Designing a minibinder for a barstar family protein

The target, a barstar family protein from Cypionkella sp., poses a mixed chemical problem: aromatic and aliphatic side chains lie among charged groups and exposed loop backbone, so a binder must cover nonpolar surface without stranding polar atoms. Every structure and outcome here is a model's prediction rather than a laboratory measurement.

Target sequence: MKTQADIQATRPAIQIEIKGASISSIAGFYREINRVFMAGEDWVLGDSLDALSDMLYGGYGVAAGGGAVVILWSDMAQSRAALGVEATRGWLLAKLNTPGKFDRVAVQAQLDALERGDGPSYFAIIESIFAEHPRFQIVQA

Starting binder, 66 residues: QIINVKASIAFARPLAFVREYAKSVKLEEDEEYLVRVQDEDNPGKVFDYELRLHDGKLHIGPLGKR

Computed backbone of the complex, before any changes:
């Protein structure tokens, strides 16, 4: 006979799929994130890395349950390519063109590092954000 | 457009407050709002959120360094 603690420890993880072939841009990534993680919500998560991090911290969407989540990321290589250096450059340039909203020195340094090959792509930043929340396990498919 | 709000948000996530606040006010379709929440219980703590109504759905996102 299992104890209450044993029963809770064996609860199955939630399994979801990110369809990587549908991600052709940063905007497309957030559309897929909203489709998969926010389906049960009556509002839309904003298109930013801070919003992604906030969602993975928990309390709403798929993360509301508090349990482990297995993410099957199909065609992940296609997502990585779509969110590569060119998309990242465009993102950073857009931030530089938004007066007063971002630290221009920090954004320029980030862009300079990207151009040298020393800075992370947008996809690499996404990966690091997921890694900060170990309850979410990405499985490349 | 900037909206400044002071709230006691102890034990609650600021996003939950912003979501409920957005339902209590009339937003113009496709207008961008910066909602700045100052936590009354933690002086110096300010949480910024981008808010927009689009096709009858509320779009909410925290605004941070990234």

Each design is made from, and compared with, the best design so far. Substitutions are always in the binder, and the residues they contact are the target's.

Design 1. What does L15Y/E50W/H59F/G61Y do? In the binder's first helix, L15 rests against target W43 and Y60. In its strands, E50 pairs with target K101, H59 touches V44, and G61 grazes G46 and A51. Result: It is predicted to impair binding severely. No reliable pose emerges, so crowding by the larger rings is only a guess.

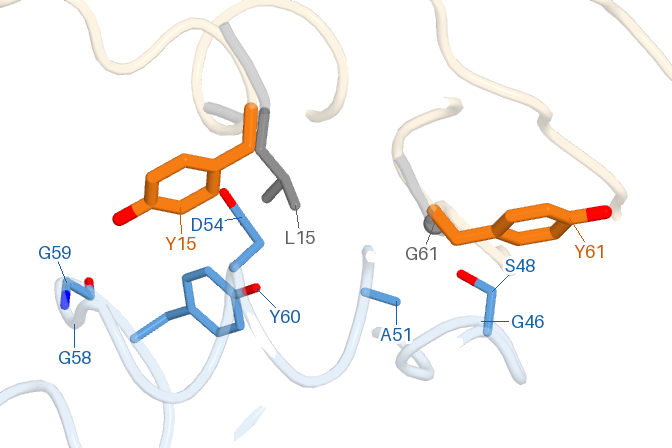
L15Y and G61Y near target G46, A51, D54 and Y60, with old side chains gray, new ones orange and target residues blue. Dashes in these pictures mark polar contacts in a single prediction; only those that persist from model to model count as bonds in the text.

Design 2. Binder E50, on the third strand, forms a salt bridge with target K101. How does E50D fare? Result: It is predicted to be tolerated, without gain, and is not kept. The shorter acid still reaches K101, probably explaining the tie.

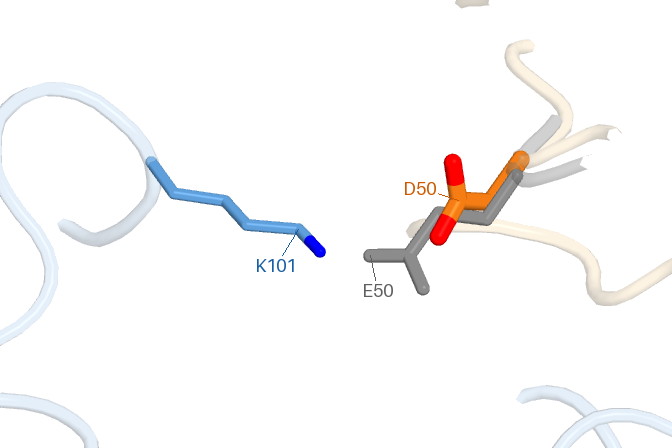
E50D beside target K101.

Design 3. What follows from R13N/R19E/L58E/L63T? The binder's loop R13 and helical R19 form salt bridges with target D54 and D42, respectively. On the fourth strand, L58 pairs backbones with target V44, and L63 skims D50 and K101. Result: The design is far inferior by the score and cannot be placed with confidence. New acids may be repelled by this acidic site.

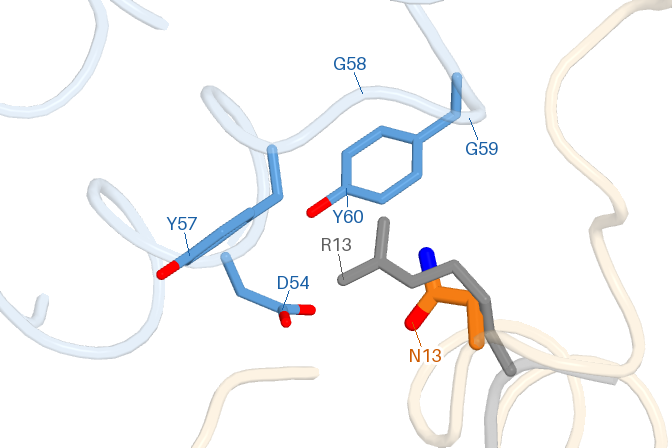
R13N with target D54, Y57, G58 and Y60.

Design 4. Binder F11 sits in a loop with no lasting target contact. What is the effect of F11R? Result: It is predicted to be advantageous and is carried forward. R11 has no steady partner either, while binder R66 switches its salt bridge from target E132 to D50. The contacts do not clearly explain the gain.

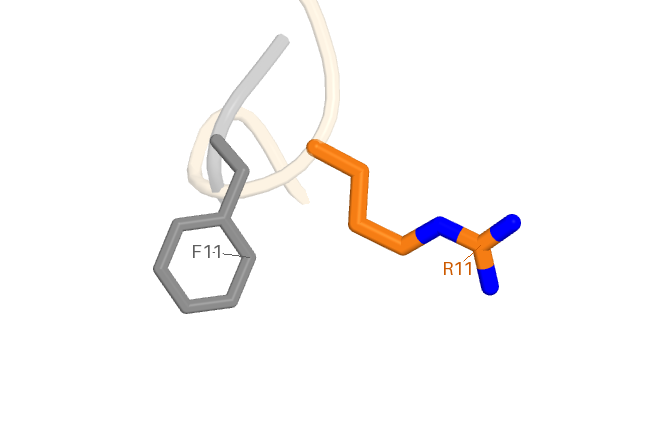
F11R, with the old binder laid onto the new pose and no target residue near enough to draw.

Design 5. How does Y21V/G61A/P62A/R66Y compare? The binder's helical Y21 has no steady target partner, G61 grazes target G46, and P62 lies against D50, A51 and D54. Terminal R66 touches target L49 and I129 and pairs with D50. Result: The set is predicted to improve binding, and all four substitutions stay. A61 settles against G46, and the A62 backbone hydrogen-bonds to S48. Y66 retains backbone bonds to D50 and K95 while covering L49, D50, I125 and I129. Binder L15 also gains target A51 and D54. A closer-fitting strand and a ring over nonpolar residues may both help.

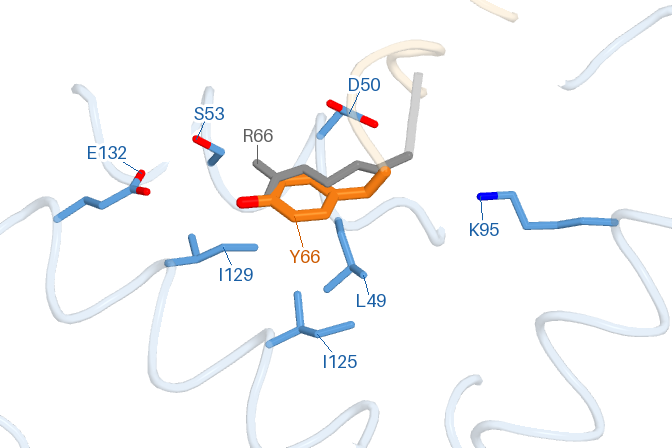
R66Y among target L49, D50, K95, I125 and I129.

Design 6. What happens with R13N/L15M/Y66A? Binder R13 bonds to the backbone of target D54 and G58, L15 touches W43, A51, D54 and Y60, and Y66 covers the patch around L49. Result: This is predicted to be very damaging. N13 keeps the G58 bond but not the D54 bond, and M15 retains leucine's partners. A66 leaves the patch for target D103, losing its backbone bonds, which is plausibly a major cost.

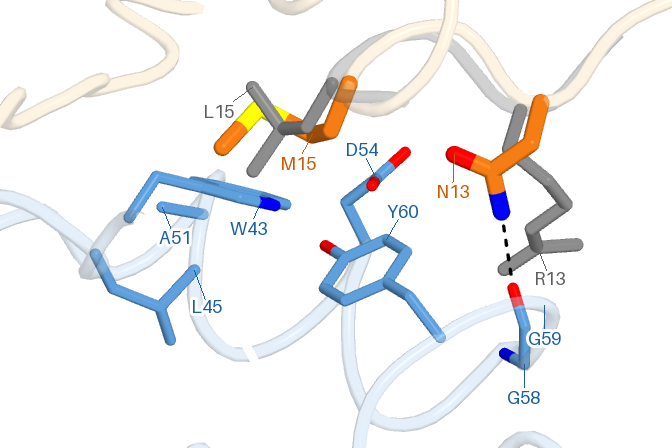
L15M and R13N near target W43, D54, G58 and Y60.

Design 7. Binder R13 bonds to target backbone, R19 pairs with D42, A61 meets G46, and Y66 covers L49, I125 and I129. What does R13L/R19L/A61L/Y66E do? Result: By the score it is greatly inferior, and its placement is uncertain. An acid facing a nonpolar patch, bulk at position 61 and lost positive charge could each contribute.

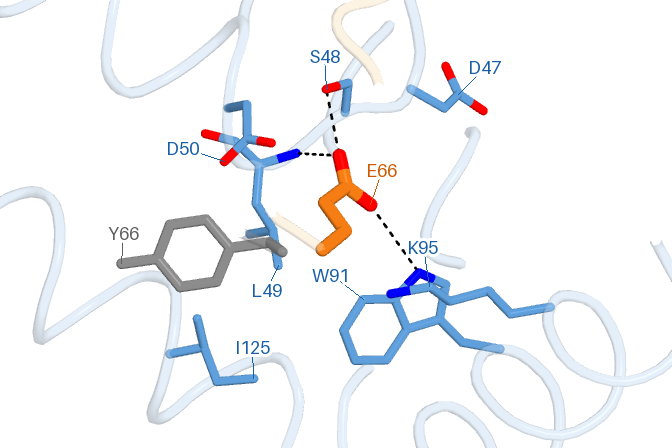
Y66E with target L49, D50, W91, K95 and I125.

Design 8. How does L15F/R19F/A62V fare, where binder L15 and R19 share target W43, R19 pairs with D42, and A62 meets S48 and D50? Result: Binding is predicted to be sharply impaired. F15 and V62 keep the same partners, while F19 touches D42 and W43 without a salt bridge. That loss or the added bulk may be responsible.

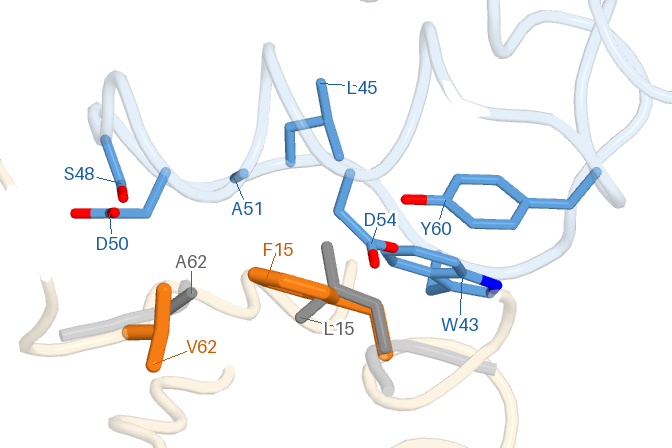
L15F and A62V near target W43, S48, D50 and Y60.

Design 9. What comes of R13E/R19K/E50L/K57R? Binder R13 bonds to target D54 and G58, R19 and E50 form salt bridges with D42 and K101, and K57, on the fourth strand, touches V44. Result: The combination is predicted to be tolerated, scoring about level, and is not adopted. E13 disengages, K19 and L50 touch W43 and K101 without salt bridges, and R57 adds a hydrogen bond to the backbone of target E41. Either the lost interactions matter little or the new bond offsets them.

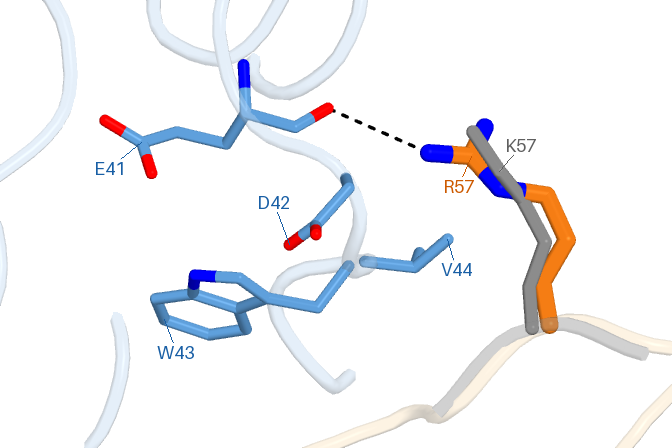
K57R beside target E41, D42, W43 and V44.

Design 10. Binder L15 contacts target W43, A51, D54 and Y60, K57 touches V44, and A62 meets S48 and D50. What does L15F/K57P/A62Q bring? Result: The design is far inferior by the score. F15 loses A51 and D54, P57 stays on V44, and Q62 adds D54. The larger side chains may fit poorly, and proline may distort the strand.

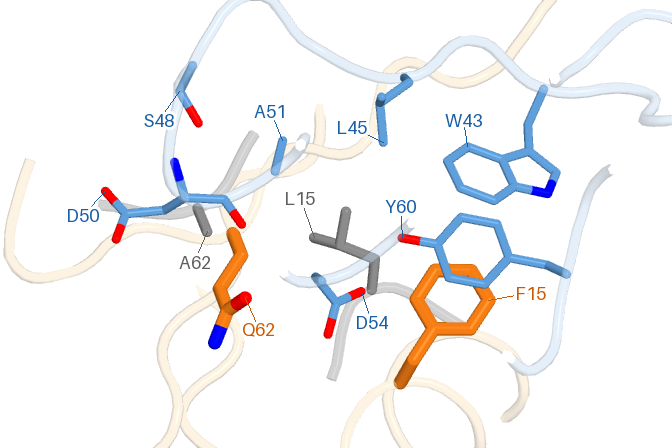
L15F and A62Q with target W43, D50, D54 and Y60.

Design 11. What is the effect of A16P/K57I/I60V? The binder's helical A16 just brushes target Y60, K57 touches V44, and I60 rests on W43 while pairing backbones with V44 and G46. Result: Superior by the score, this becomes the best design so far. P16 lies against both W43 and Y60, while I57 and V60 preserve the earlier contacts. Proline suits a helix's first turn and aromatic neighbors, and isoleucine suits a strand, so either may help, though no substitution is tested alone.

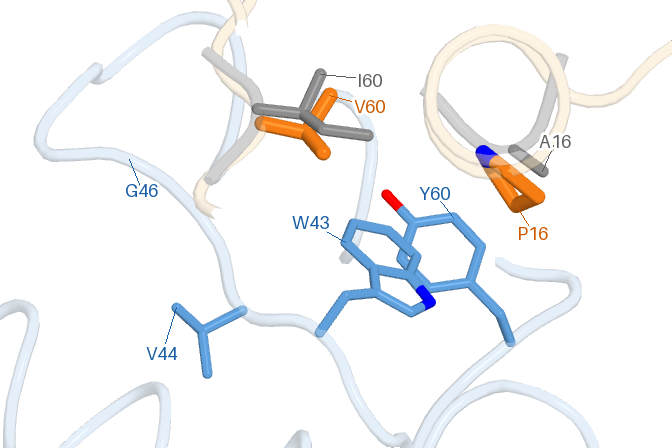
I60V and A16P near target W43, V44, G46 and Y60.

Design 12. Binder K65, in the terminal loop, bonds through its backbone to target D50. Does K65E matter? Result: The charge reversal is predicted to be tolerated, with no real change, and K65 stays. The bond persists, presumably because it needs no particular side chain.

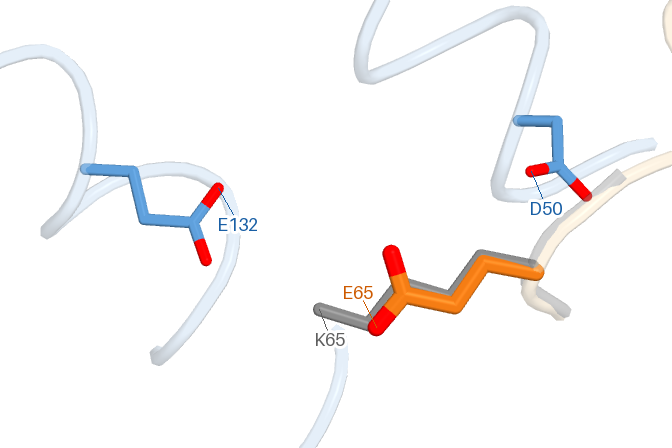
K65E with target D50 and E132.

Design 13. How does R13N/R19F/E50D compare, given that these binder positions form salt bridges with target D54, D42 and K101, respectively? Result: It is predicted to be damaging. N13 disengages, F19 keeps only W43, and binder D50 scarcely reaches K101. Binder L15 and P16 also lose some packing. Since E50D alone is neutral in design 2, the arginine replacements seem likelier causes.

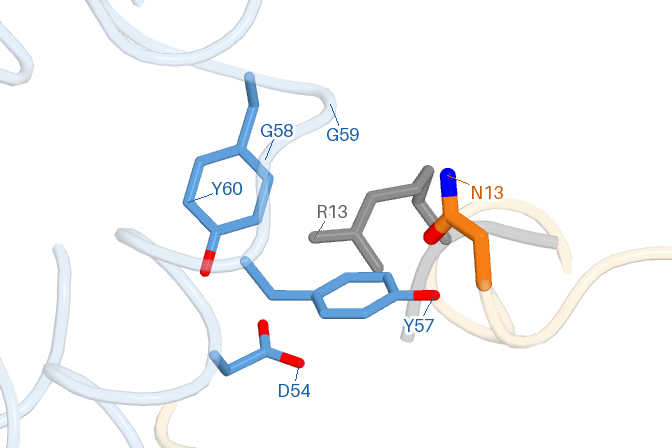
R13N near target D54, G58 and Y60.

Design 14. What does P16K/E32K/V60L/A61K do? Binder P16 and V60 share target W43, A61 meets G46, and E32, on the second strand, grazes K101. Result: It is predicted to impair binding greatly. K16 trades aromatic packing for a bond to the G59 backbone, K32 has no steady partner, L60 keeps valine's contacts, and K61 touches G46 and S48. Long, charged side chains may be ill suited to positions 16 and 61.

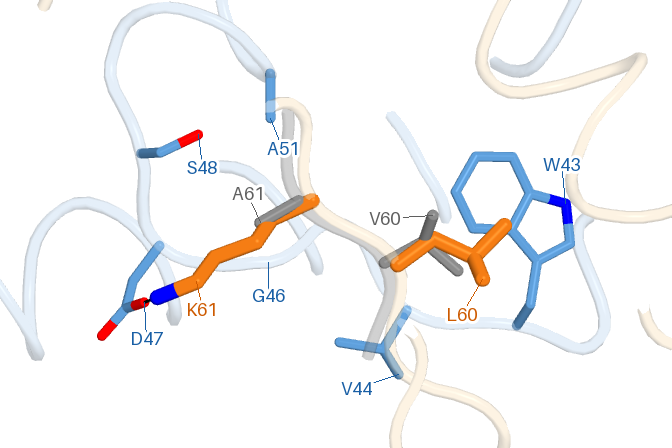
V60L and A61K beside target W43, V44, G46 and S48.

Design 15. Binder E32 grazes target K101, E50 pairs with it, and Y66 covers the L49 patch. What follows from E32F/E50K/Y66M? Result: The score marks it as much inferior. F32 and K50 make no lasting contact, binder L63 also leaves K101, and M66 misses I125. Releasing K101 and covering less of the patch are both plausible costs.

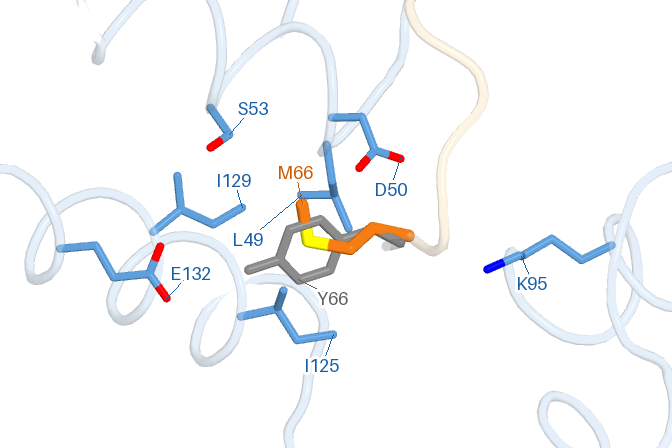
Y66M among target L49, D50, I125 and I129.

Design 16. What happens with P14D/L58K/A62G/Y66I? The binder's helical P14 touches target D54, L58 pairs backbones with V44, and A62 and Y66 both contact D50. Result: The set is predicted to be highly damaging. D14 bonds through its backbone to D54, and K58 keeps the pairing. G62 no longer touches D50, and I66 loses I125 and its bond to D50. A looser hold around D50 may be the reason.

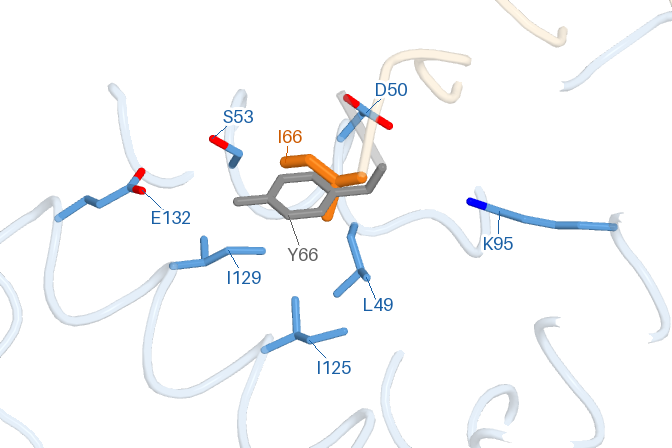
Y66I with target L49, D50, K95, I125 and I129.

Design 17. Binder L15, P16 and V60 surround target W43, and A62 meets S48 and D50. How does L15M/P16A/V60T/A62L fare? Result: Binding is predicted to be heavily impaired, with no dependable pose. A smaller, more polar cluster around W43, or crowding at position 62, might account for it.

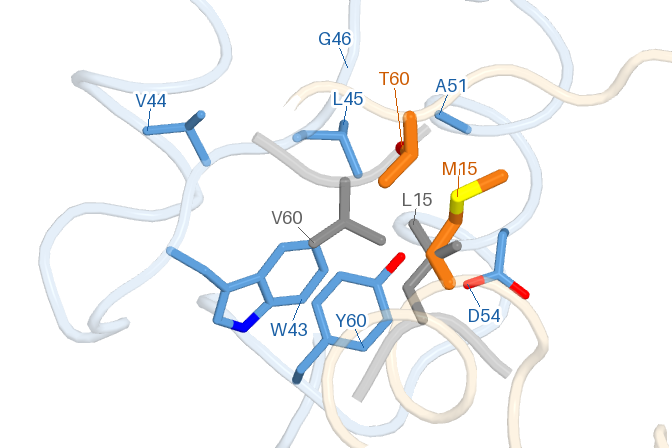
L15M and V60T near target W43, V44, G46 and Y60.

Design 18. What comes of R13T/L15V/H59Y/K65M? Binder R13 bonds to target D54 and G58, L15 touches W43, A51 and D54, H59 meets V44, and K65 bonds to D50. Result: The design is inferior by the score. Y59 and M65 keep their contacts, T13 merely touches G59 and Y60, and V15 exchanges A51 and D54 for Y60. Binder Y49 gains a bond to D54, but P16 loses its aromatic partners and A62 its S48 bond, suggesting a shifted fit.

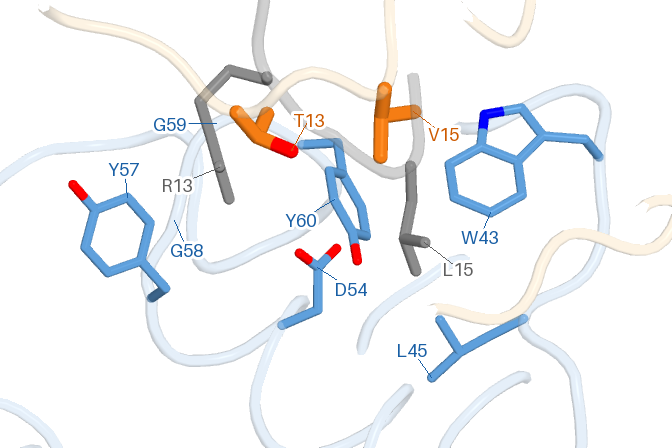
R13T and L15V with target W43, D54, G59 and Y60.

Design 19. Binder L15 spans target W43, A51 and D54. What does L15P do alone? Result: It is predicted to be damaging. P15 touches W43, D54 and Y60 but misses A51, while binder P16 loses W43 and L63 loses K101. Leucine's reach and shape probably help seat the helix.

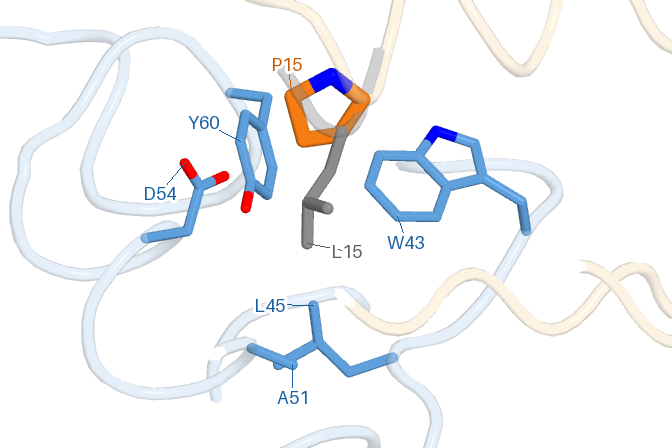
L15P beside target W43, A51, D54 and Y60.

The best design overall is design 11, which carries F11R/A16P/Y21V/K57I/I60V/G61A/P62A/R66Y. It is far superior to the start by the score, and its interface is predicted with confidence.

Final sequence: QIINVKASIARARPLPFVREVAKSVKLEEDEEYLVRVQDEDNPGKVFDYELRLHDGILHVAALGKY

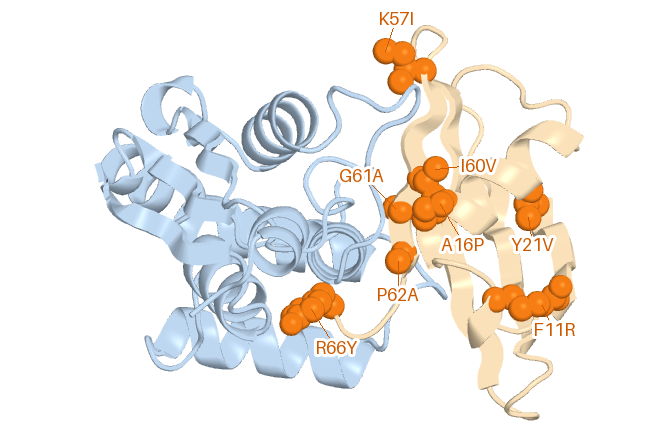
The whole final complex, with the target pale blue, the binder pale orange and side chains that differ from the start as orange spheres.

The predictions favor a binder whose backbone meets the target's polar groups: positions 58 and 60 pair with target V44 and G46, position 62 bonds to S48, and positions 64 to 66 bond to D50. They favor compact nonpolar side chains around target W43 (binder L15, P16 and V60), alanines at 61 and 62, and a tyrosine at 66 covering target L49, I125 and I129. Among these side chains, only L15 is tested alone, so the other preferences are inferred from grouped substitutions.

Charge appears more negotiable. Binder R13, R19 and E50 form salt bridges in the best design, yet one design scores level without them, and position 65 accepts either charge. Arginine is favored over phenylalanine at 11 for unclear reasons. The predictions argue against replacing L15 or Y66, adding bulk at 61 or 62, and removing the positive charge at 19.